Substitutions in a nanobody designed against S-adenosylmethionine decarboxylase

A protein surface that mixes charged and nonpolar groups poses a chemical problem: a binder must cover the nonpolar parts while compensating the polar ones for the water it displaces. The site considered here, on the polyamine biosynthesis enzyme S-adenosylmethionine decarboxylase, was of this kind, with acidic, basic, amide and hydrophobic side chains interspersed across helices and loops.

Target sequence: MMNNWRELAADIIRQRLIVEGTLHSPFTAEQMTKYCSEITKVLNMTSVTAPVCNYDGDYGWCAYMHWKESGMHIYAWDERTPSFFSVDIYTCKYFEPSDAVEYTKNFFGEQLINIVWKE

Starting nanobody (VHH) sequence: DVQLVESGGGLVQPGGSLRLSCAASGFTISLLAQGWFRQAPGKEREFIGSIFINAGITLYAVSEKGRFTISRDNSKNTLYLQMNSLRPEDTAVYYCAARSPSRSSEYAYWGQGTLVTVSS

Predicted structure:
Amino acid sequence: MMNNWRELAADIIRQRLIVEGTLHSPFTAEQMTKYCSEITKVLNMTSVTAPVCNYDGDYGWCAYMHWKESGMHIYAWDERTPSFFSVDIYTCKYFEPSDAVEYTKNFFGEQLINIVWKE
Amino acid sequence: DVQLVESGGGLVQPGGSLRLSCAASGFTISLLAQGWFRQAPGKEREFIGSIFINAGITLYAVSEKGRFTISRDNSKNTLYLQMNSLRPEDTAVYYCAARSPSRSSEYAYWGQGTLVTVSS
């Protein structure tokens, strides 16, 4: 499929970051709630609602975080070996991508096996 | 605009402890993060760790093995570095730095540095 991308509103910030990784142990619901709360402050975003965490019996835990500046979606595949997670950040307010990446590394610590990101 | 002043450096014996302070003043409400760096003679400046001011979350360099602890007193706008089990290779000028939100992780504000000498 050919890429038809063109800027329709070049004056509006639409910043995206995907952070993915593999873990020695699952990304739990308690960790997702903490992650959402902490990364909101690290990126200097404003929460609109509490994090929405759900368990999907086919995949595992997922979370939505709604910010005034847009938000974040997390998916975890907890039944895989190693466990896998994907964090998708979309904002209309500038943030430094390395802040999100370095925070994520520190959040998981020794639980983390591999981490990758894409802007 | 933002001023950073380090203090607490000095001469200490191997195995000793020292606490450095960094007082921030000026337009500090704009700051996102502060960090500690050090530079030994003839070497490049080395990142030690940082703190996100509002989150209170500290991040340490991968090479850091837990001898150093970063904390901040937000009511005093003062950043601290607690250094324990000091070794001669910790001898360096220690710098406090700060940054506002930007496209890079570059620190825009720097203190003058405080010298720490570890020798018997």
């Amino acid at each position: 499929m050919m890429n038809n991308w063109r800027e329709l509103a070049a004056d509006i910030i639409r910043q995206r970051l995907i952070v993915e990784g593999t873990l020695h142990s699952p990304f739990t619901a308690e960790q997702m709630t903490k992650y959402c709360s902490e990364i909101t402050k690290v990126l200097n975003m404003t929460s609109v609602t509490a994090p929405v965490c759900n368990y999907d019996g086919d995949y595992g835990w997922c979370a939505y975080m709604h910010w005034k500046e847009s938000g974040m979606h997390i998916y975890a595949w907890d039944e895989r070996t190693p466990s896998f997670f994907s964090v998708d950040i979309y904002t209309c307010k500038y943030f430094e991508p390395s802040d999100a990446v370095e925070y994520t590394k520190n959040f998981f610590g020794e639980q983390l096996i591999n981490i990758v990101w894409k802007e | 605009d933002v001023q950073l002043v380090e203090s607490g450096g000095g001469l200490v014996q191997p195995g000793g402890s020292l606490r450095l302070s960094c007082a921030a003043s000026g337009f500090t409400i704009s700051l996102l993060a502060q960090g500690w760096f050090r530079q030994a003679p003839g070497k490049e400046r080395e990142f030690i760790g940082s703190i996100f001011i509002n989150a209170g979350i500290t991040l340490y360099a991968v090479s850091e093995k837990g001898r150093f602890t970063i904390s901040r007193d937000n009511s005093k706008n003062t950043l601290y570095l607690q250094m324990n089990s000091l070794r001669p290779e910790d001898t360096a000028v220690y710098y406090c730095a700060a940054r506002s939100p930007s496209r890079s992780s570059e620190y825009a504000y720097w203190g003058q540095g405080t010298l720490v000498t570890v020798s018997s």

All structures and changes in binding were computational predictions, and none was measured in the laboratory. Each design made one substitution in the incumbent, the best design up to that point. Residues were numbered sequentially along each chain, without an antibody numbering scheme. Substitutions always refer to the binder, whose complementarity-determining regions are abbreviated CDR.

(1) In the presence of F52L, in CDR2, predicted binding to the target was diminished. Leucine kept the position hydrophobic but gave up the aromatic ring. Neither this variant nor the starting design could be placed on the target with confidence, so no contact could account for the difference. The starting design remained the incumbent.

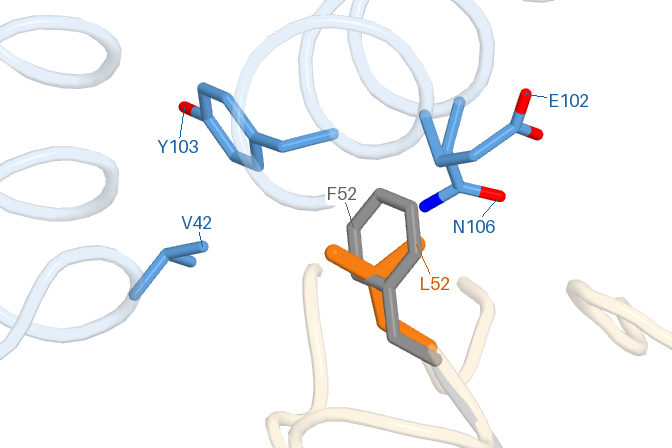
F52L with target V42, E102, Y103 and N106, the old binder laid onto the new pose, showing the old side chain in gray, the new one in orange and target residues in blue. Throughout, dashed lines are the polar contacts of just the one model drawn; only those that persist from model to model count as bonds in the text.

(2) With P101I in place in CDR3, the target was predicted to be engaged better than by the incumbent. The proline-containing design had lacked a reliable pose, and in the new model I101 made no consistent contact with the target, so direct contacts did not explain the gain. Replacing proline relaxes a backbone constraint and restores an amide hydrogen, which may have let the loop adopt a more suitable shape. P101I was carried forward.

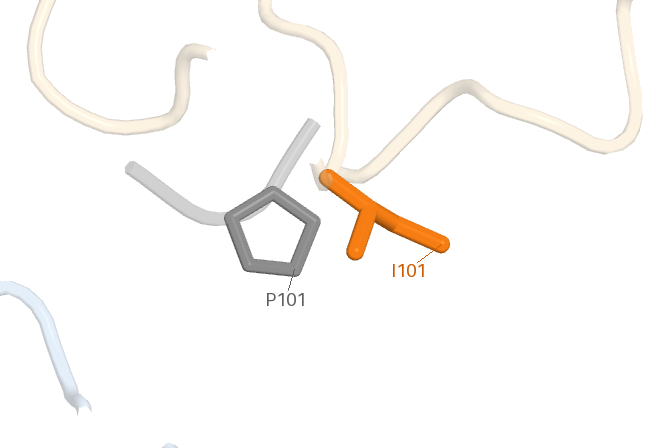
P101I, with no target residue near enough to be drawn.

(3) When S105N was introduced into CDR3, the computed verdict for binding was essentially no change. S105 had only grazed target E96, and asparagine grazed both Y94 and E96 in the same target loop. One small, neutral polar side chain apparently served as well as the other at this loose contact. Serine was retained.

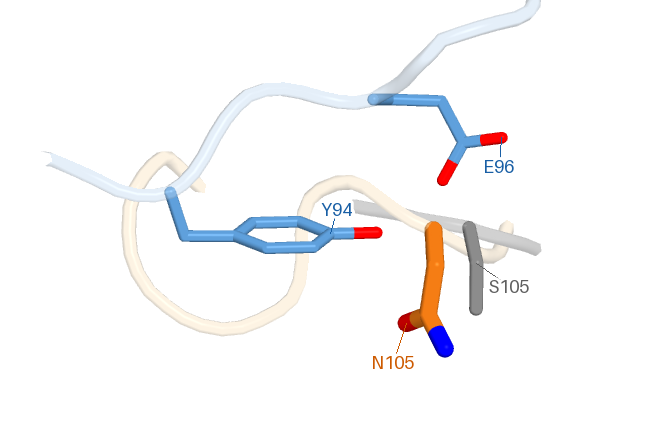
S105N beside target Y94 and E96.

(4) R99Y, in CDR3: predicted binding deteriorated sharply versus the incumbent. Binder R99 had formed a salt bridge with D99 on a target helix, whereas the tyrosine variant could not be positioned reliably at all. Tyrosine offers a carboxylate no positive charge, and the result suggested that the ion pair helped to anchor the nanobody. Arginine was kept.

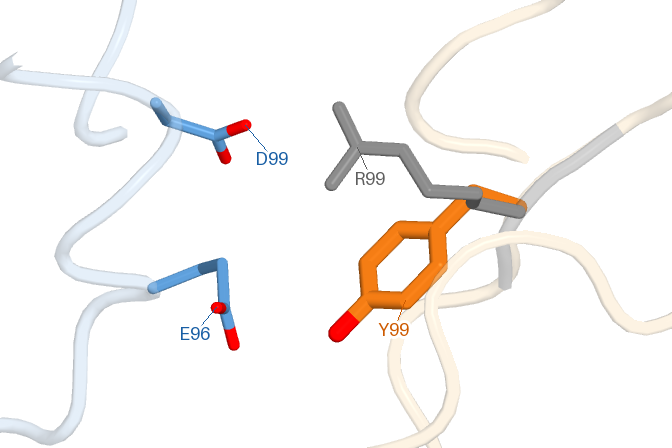
R99Y with target E96 and D99, the variant laid onto the earlier design's pose.

(5) The S104P variant, set against the incumbent, was predicted to be a far stronger binder. In CDR3, S104 had made only glancing contact with target Y94 and E96, while proline packed against Y94. Proline rings associate well with aromatic side chains and also restrict the backbone, so the gain may have reflected both nonpolar contact and a better organized loop. The incumbent now carried P101I and S104P.

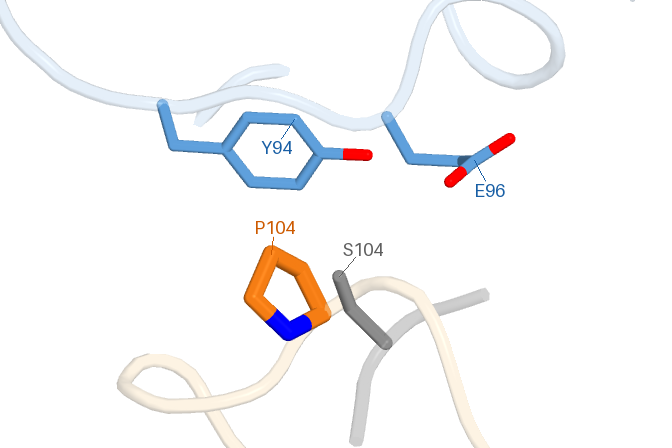
S104P beside target Y94 and E96.

(6) It seemed from the modelling that L59F, placed in CDR2 of the incumbent, was unfavorable to binding. L59 had rested against E102 and N106 on a target helix. Phenylalanine kept both contacts and also reached target Y103, so the decline was not a matter of lost partners. The rigid ring may have fitted the helical surface less comfortably than an aliphatic chain. Leucine was retained.

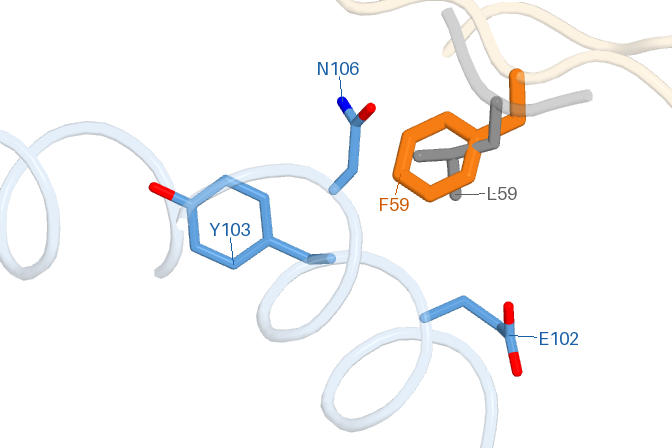
L59F with target E102, Y103 and N106.

(7) In the presence of I101L, modelled binding appeared weaker. In the incumbent, which by now contained P104, CDR3 residue I101 packed against N44 in a target loop, and leucine only brushed that residue. Because the two side chains are isomers, the difference pointed to shape, with the β-branch of isoleucine perhaps placing its bulk closer to the target. The substitution was not adopted.

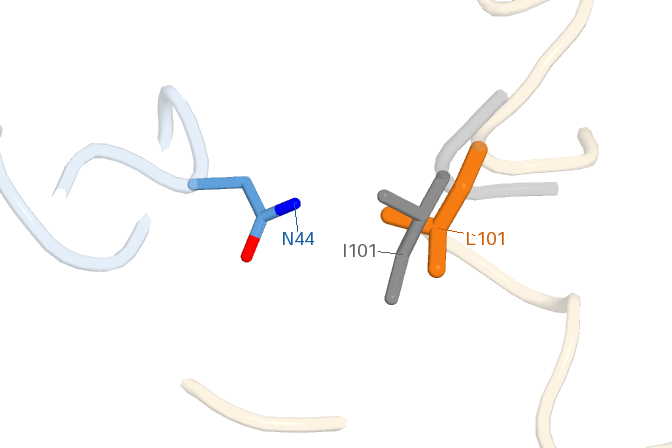
I101L beside target N44.

(8) With L59M in place, the target was expected to be engaged about as well as by the incumbent. Methionine preserved the contacts of leucine with target E102 and N106 and added Y103, just as phenylalanine had. Its flexible chain may have adapted where the ring could not, but in neither case did reaching Y103 bring a net benefit. The incumbent kept L59.

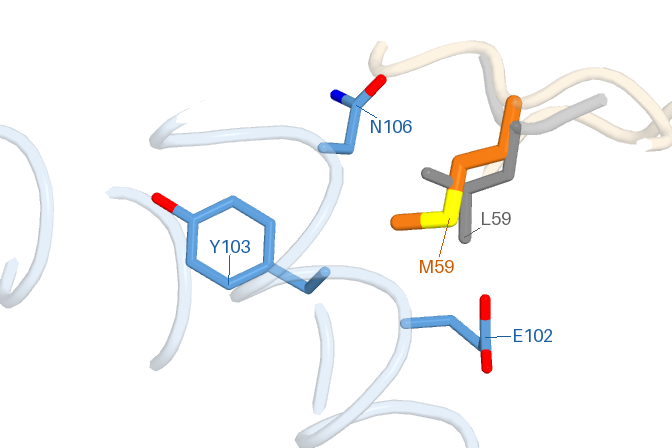
L59M with target E102, Y103 and N106.

(9) When F52V was introduced, the predicted result was a severe impairment of binding. F52 in CDR2 had lain against target V42 and D99, spanning two helical segments, and the valine variant had no dependable pose. Valine was probably too short to fill that space. Together with the earlier result for leucine, this suggested that hydrophobicity alone was insufficient and that the size or flat face of the ring mattered. F52 was kept.

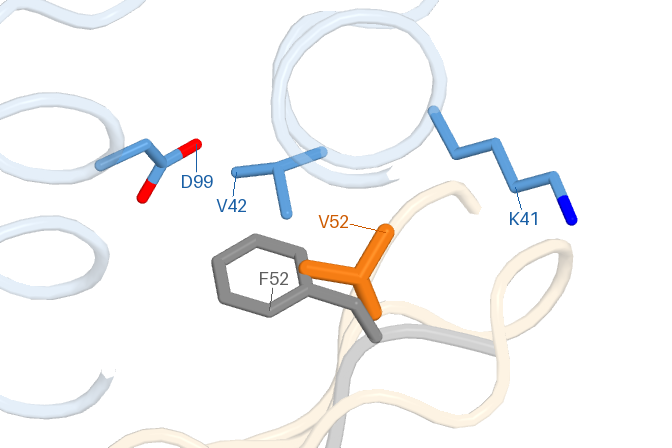
F52V with target K41, V42 and D99.

(10) S105R: computed binding declined relative to the incumbent. S105 had been in marginal contact with target Y94 and E96, whereas arginine formed a hydrogen bond to Y94 and a salt bridge with E96. These apparently favorable contacts did not explain the outcome. The cost of desolvating and immobilizing a long, charged side chain may have exceeded what they returned. Serine again stayed.

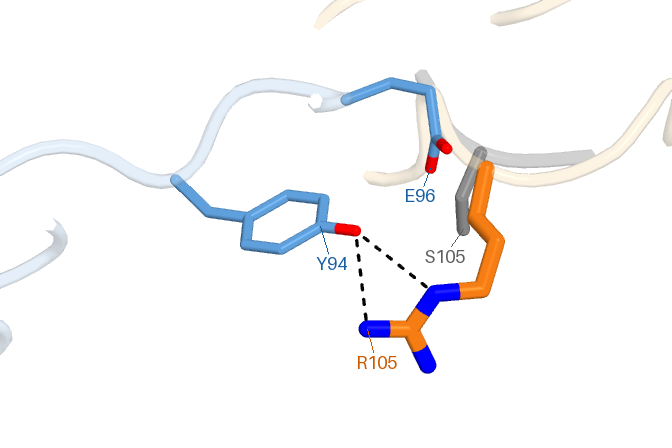
S105R beside target Y94 and E96.

(11) The I101P variant, compared with the incumbent, was a weaker binder in the prediction. Restoring the original proline removed the packing against target N44 and left position 101 without a persistent partner. Binder N54 gained a hydrogen bond to N44, but this evidently did not compensate. The preference for isoleucine over proline therefore held both with and without P104, and I101 was retained.

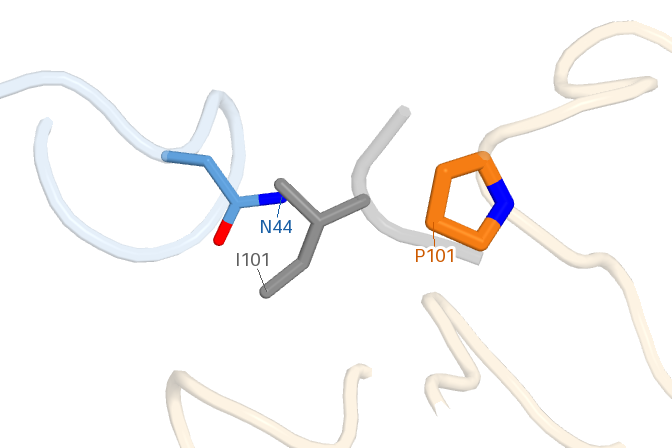
I101P beside target N44.

(12) It appeared that P104Y, when placed in the incumbent, was highly unfavorable to predicted binding. P104 had sat against target Y94, but tyrosine, despite its larger surface, found no stable contact with the target. As serine had also fared much worse than proline, this CDR3 position seemed to depend on the compact ring or backbone geometry of proline. P104 was kept.

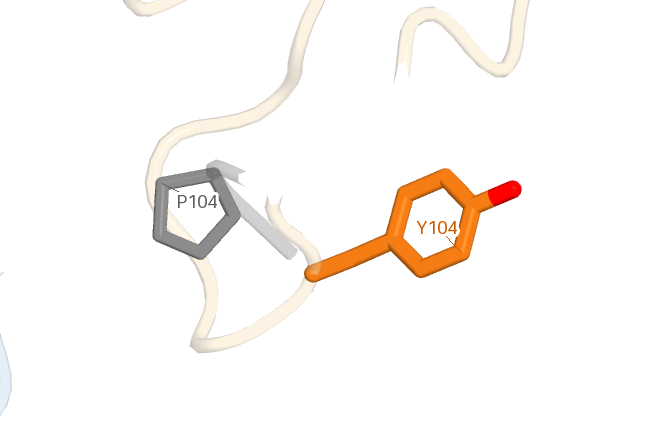
P104Y, the old binder laid onto the new pose, with no target residue near enough to be drawn.

(13) In the presence of I57Y, in CDR2, predicted binding was greatly diminished. I57 had packed against the helical target residues E38 and Y103. Tyrosine retained both and extended to V42 and N106, so the contacts alone gave no reason for the loss. One possibility was that accommodating the bulky ring disturbed the fit of neighboring CDR2 residues. The incumbent was unchanged.

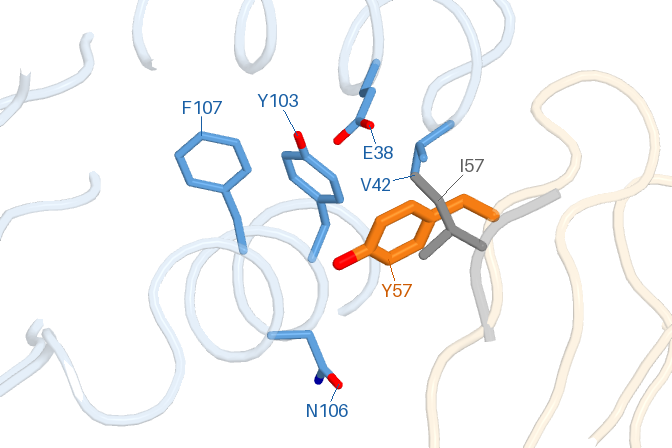
I57Y with target E38, V42, Y103, N106 and F107.

(14) With N54R in place in CDR2, the modelled engagement of the target was better than that of the incumbent. N54 had scarcely reached target K41. Arginine packed along K41 and formed hydrogen bonds to N44 and the backbone of M45 in the adjoining target loop. Its length probably allowed the aliphatic stem to lie against the lysine while the guanidinium group reached hydrogen bond acceptors beyond it, despite the like charges of the two residues. N54R joined P101I and S104P in the incumbent.

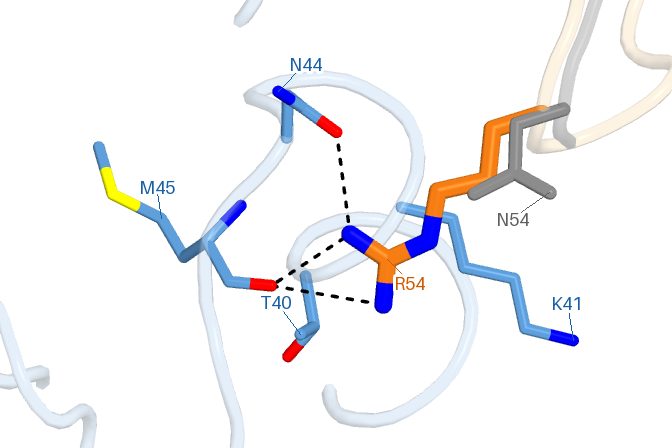
N54R with target T40, K41, N44 and M45.

(15) When I57Y was introduced again, now alongside R54, the computed verdict was a large impairment of binding. I57 had still contacted target E38 and Y103, whereas tyrosine this time lost E38 and lay against Y103 and N106. A heavy penalty in both backgrounds, with different contacts in each, suggested that tyrosine itself suited the position poorly and that no single lost contact was responsible. Isoleucine was retained.

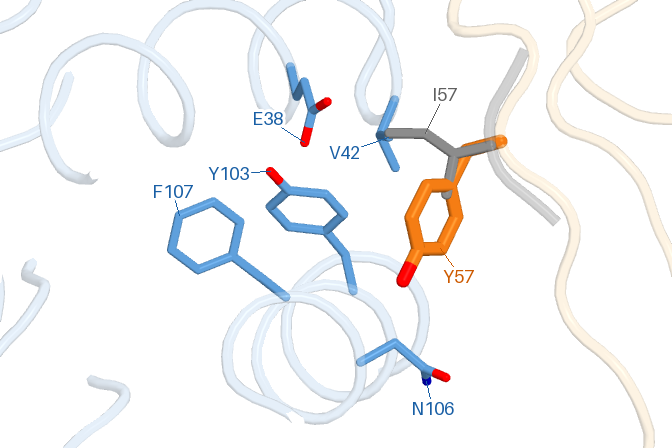
I57Y in design 15, with target E38, V42, Y103, N106 and F107.

(16) A55H, in CDR2: predicted binding fell steeply versus the incumbent. A55 had nestled against target K41 and V42, and histidine kept only K41. The effects spread along the binder: R54 lost its packing against target K41 and its hydrogen bond to the M45 backbone, I57 left target Y103 and gained K41 and V42, and the backbone of binder Y60 acquired a hydrogen bond to target N106. The imidazole ring was probably too large for the space occupied by a methyl group and shifted the loop. Alanine was kept.

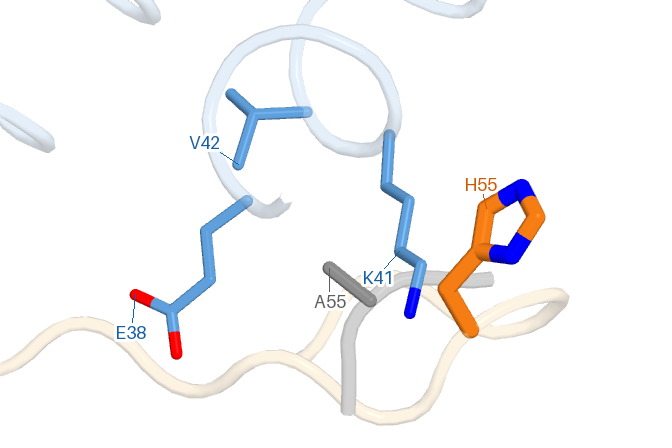
A55H with target E38, K41 and V42.

The best design overall was design 14, which combined N54R, P101I and S104P. It was predicted to bind far better than the starting design, and its interface was modelled with confidence.

Final sequence: DVQLVESGGGLVQPGGSLRLSCAASGFTISLLAQGWFRQAPGKEREFIGSIFIRAGITLYAVSEKGRFTISRDNSKNTLYLQMNSLRPEDTAVYYCAARSISRPSEYAYWGQGTLVTVSS

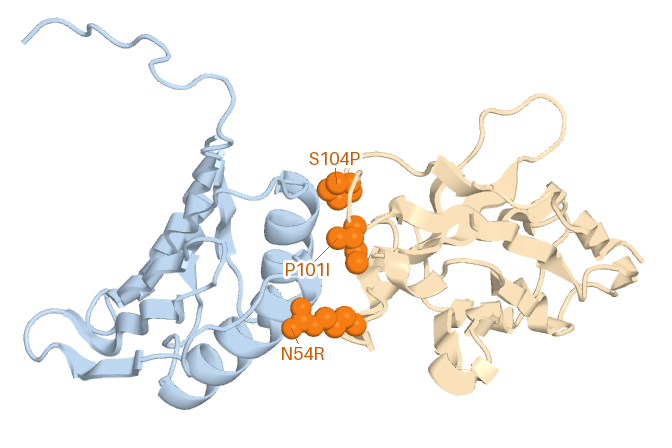
The whole final complex, with the target in pale blue, the binder in pale orange and the side chains that differ from the start (N54R, P101I and S104P) as orange spheres.

Against the target helices, the predictions favored a closely fitted, mostly nonpolar CDR2. This meant an aromatic F52 over target V42 and D99, a small A55 against K41 and V42, an aliphatic I57 against E38 and Y103, and leucine or methionine at binder position 59 along E102, Y103 and N106. At position 54 they favored arginine, a long hydrogen bond donor able to reach target N44 and the M45 backbone.

In CDR3, they favored the positive charge of R99 opposite target D99, the β-branched I101 against target N44, and P104 against target Y94 and F95. Position 105 was best left small and polar, and in the final model its serine formed hydrogen bonds to target Y94 and E96.

The predictions disfavored smaller aliphatic residues at binder position 52, the aromatic replacements tried at 55, 57, 59, 99 and 104, leucine or proline at 101, and arginine at 105. On this surface, a side chain of suitable size and shape was a better guide to predicted binding than one that simply touched more of the target.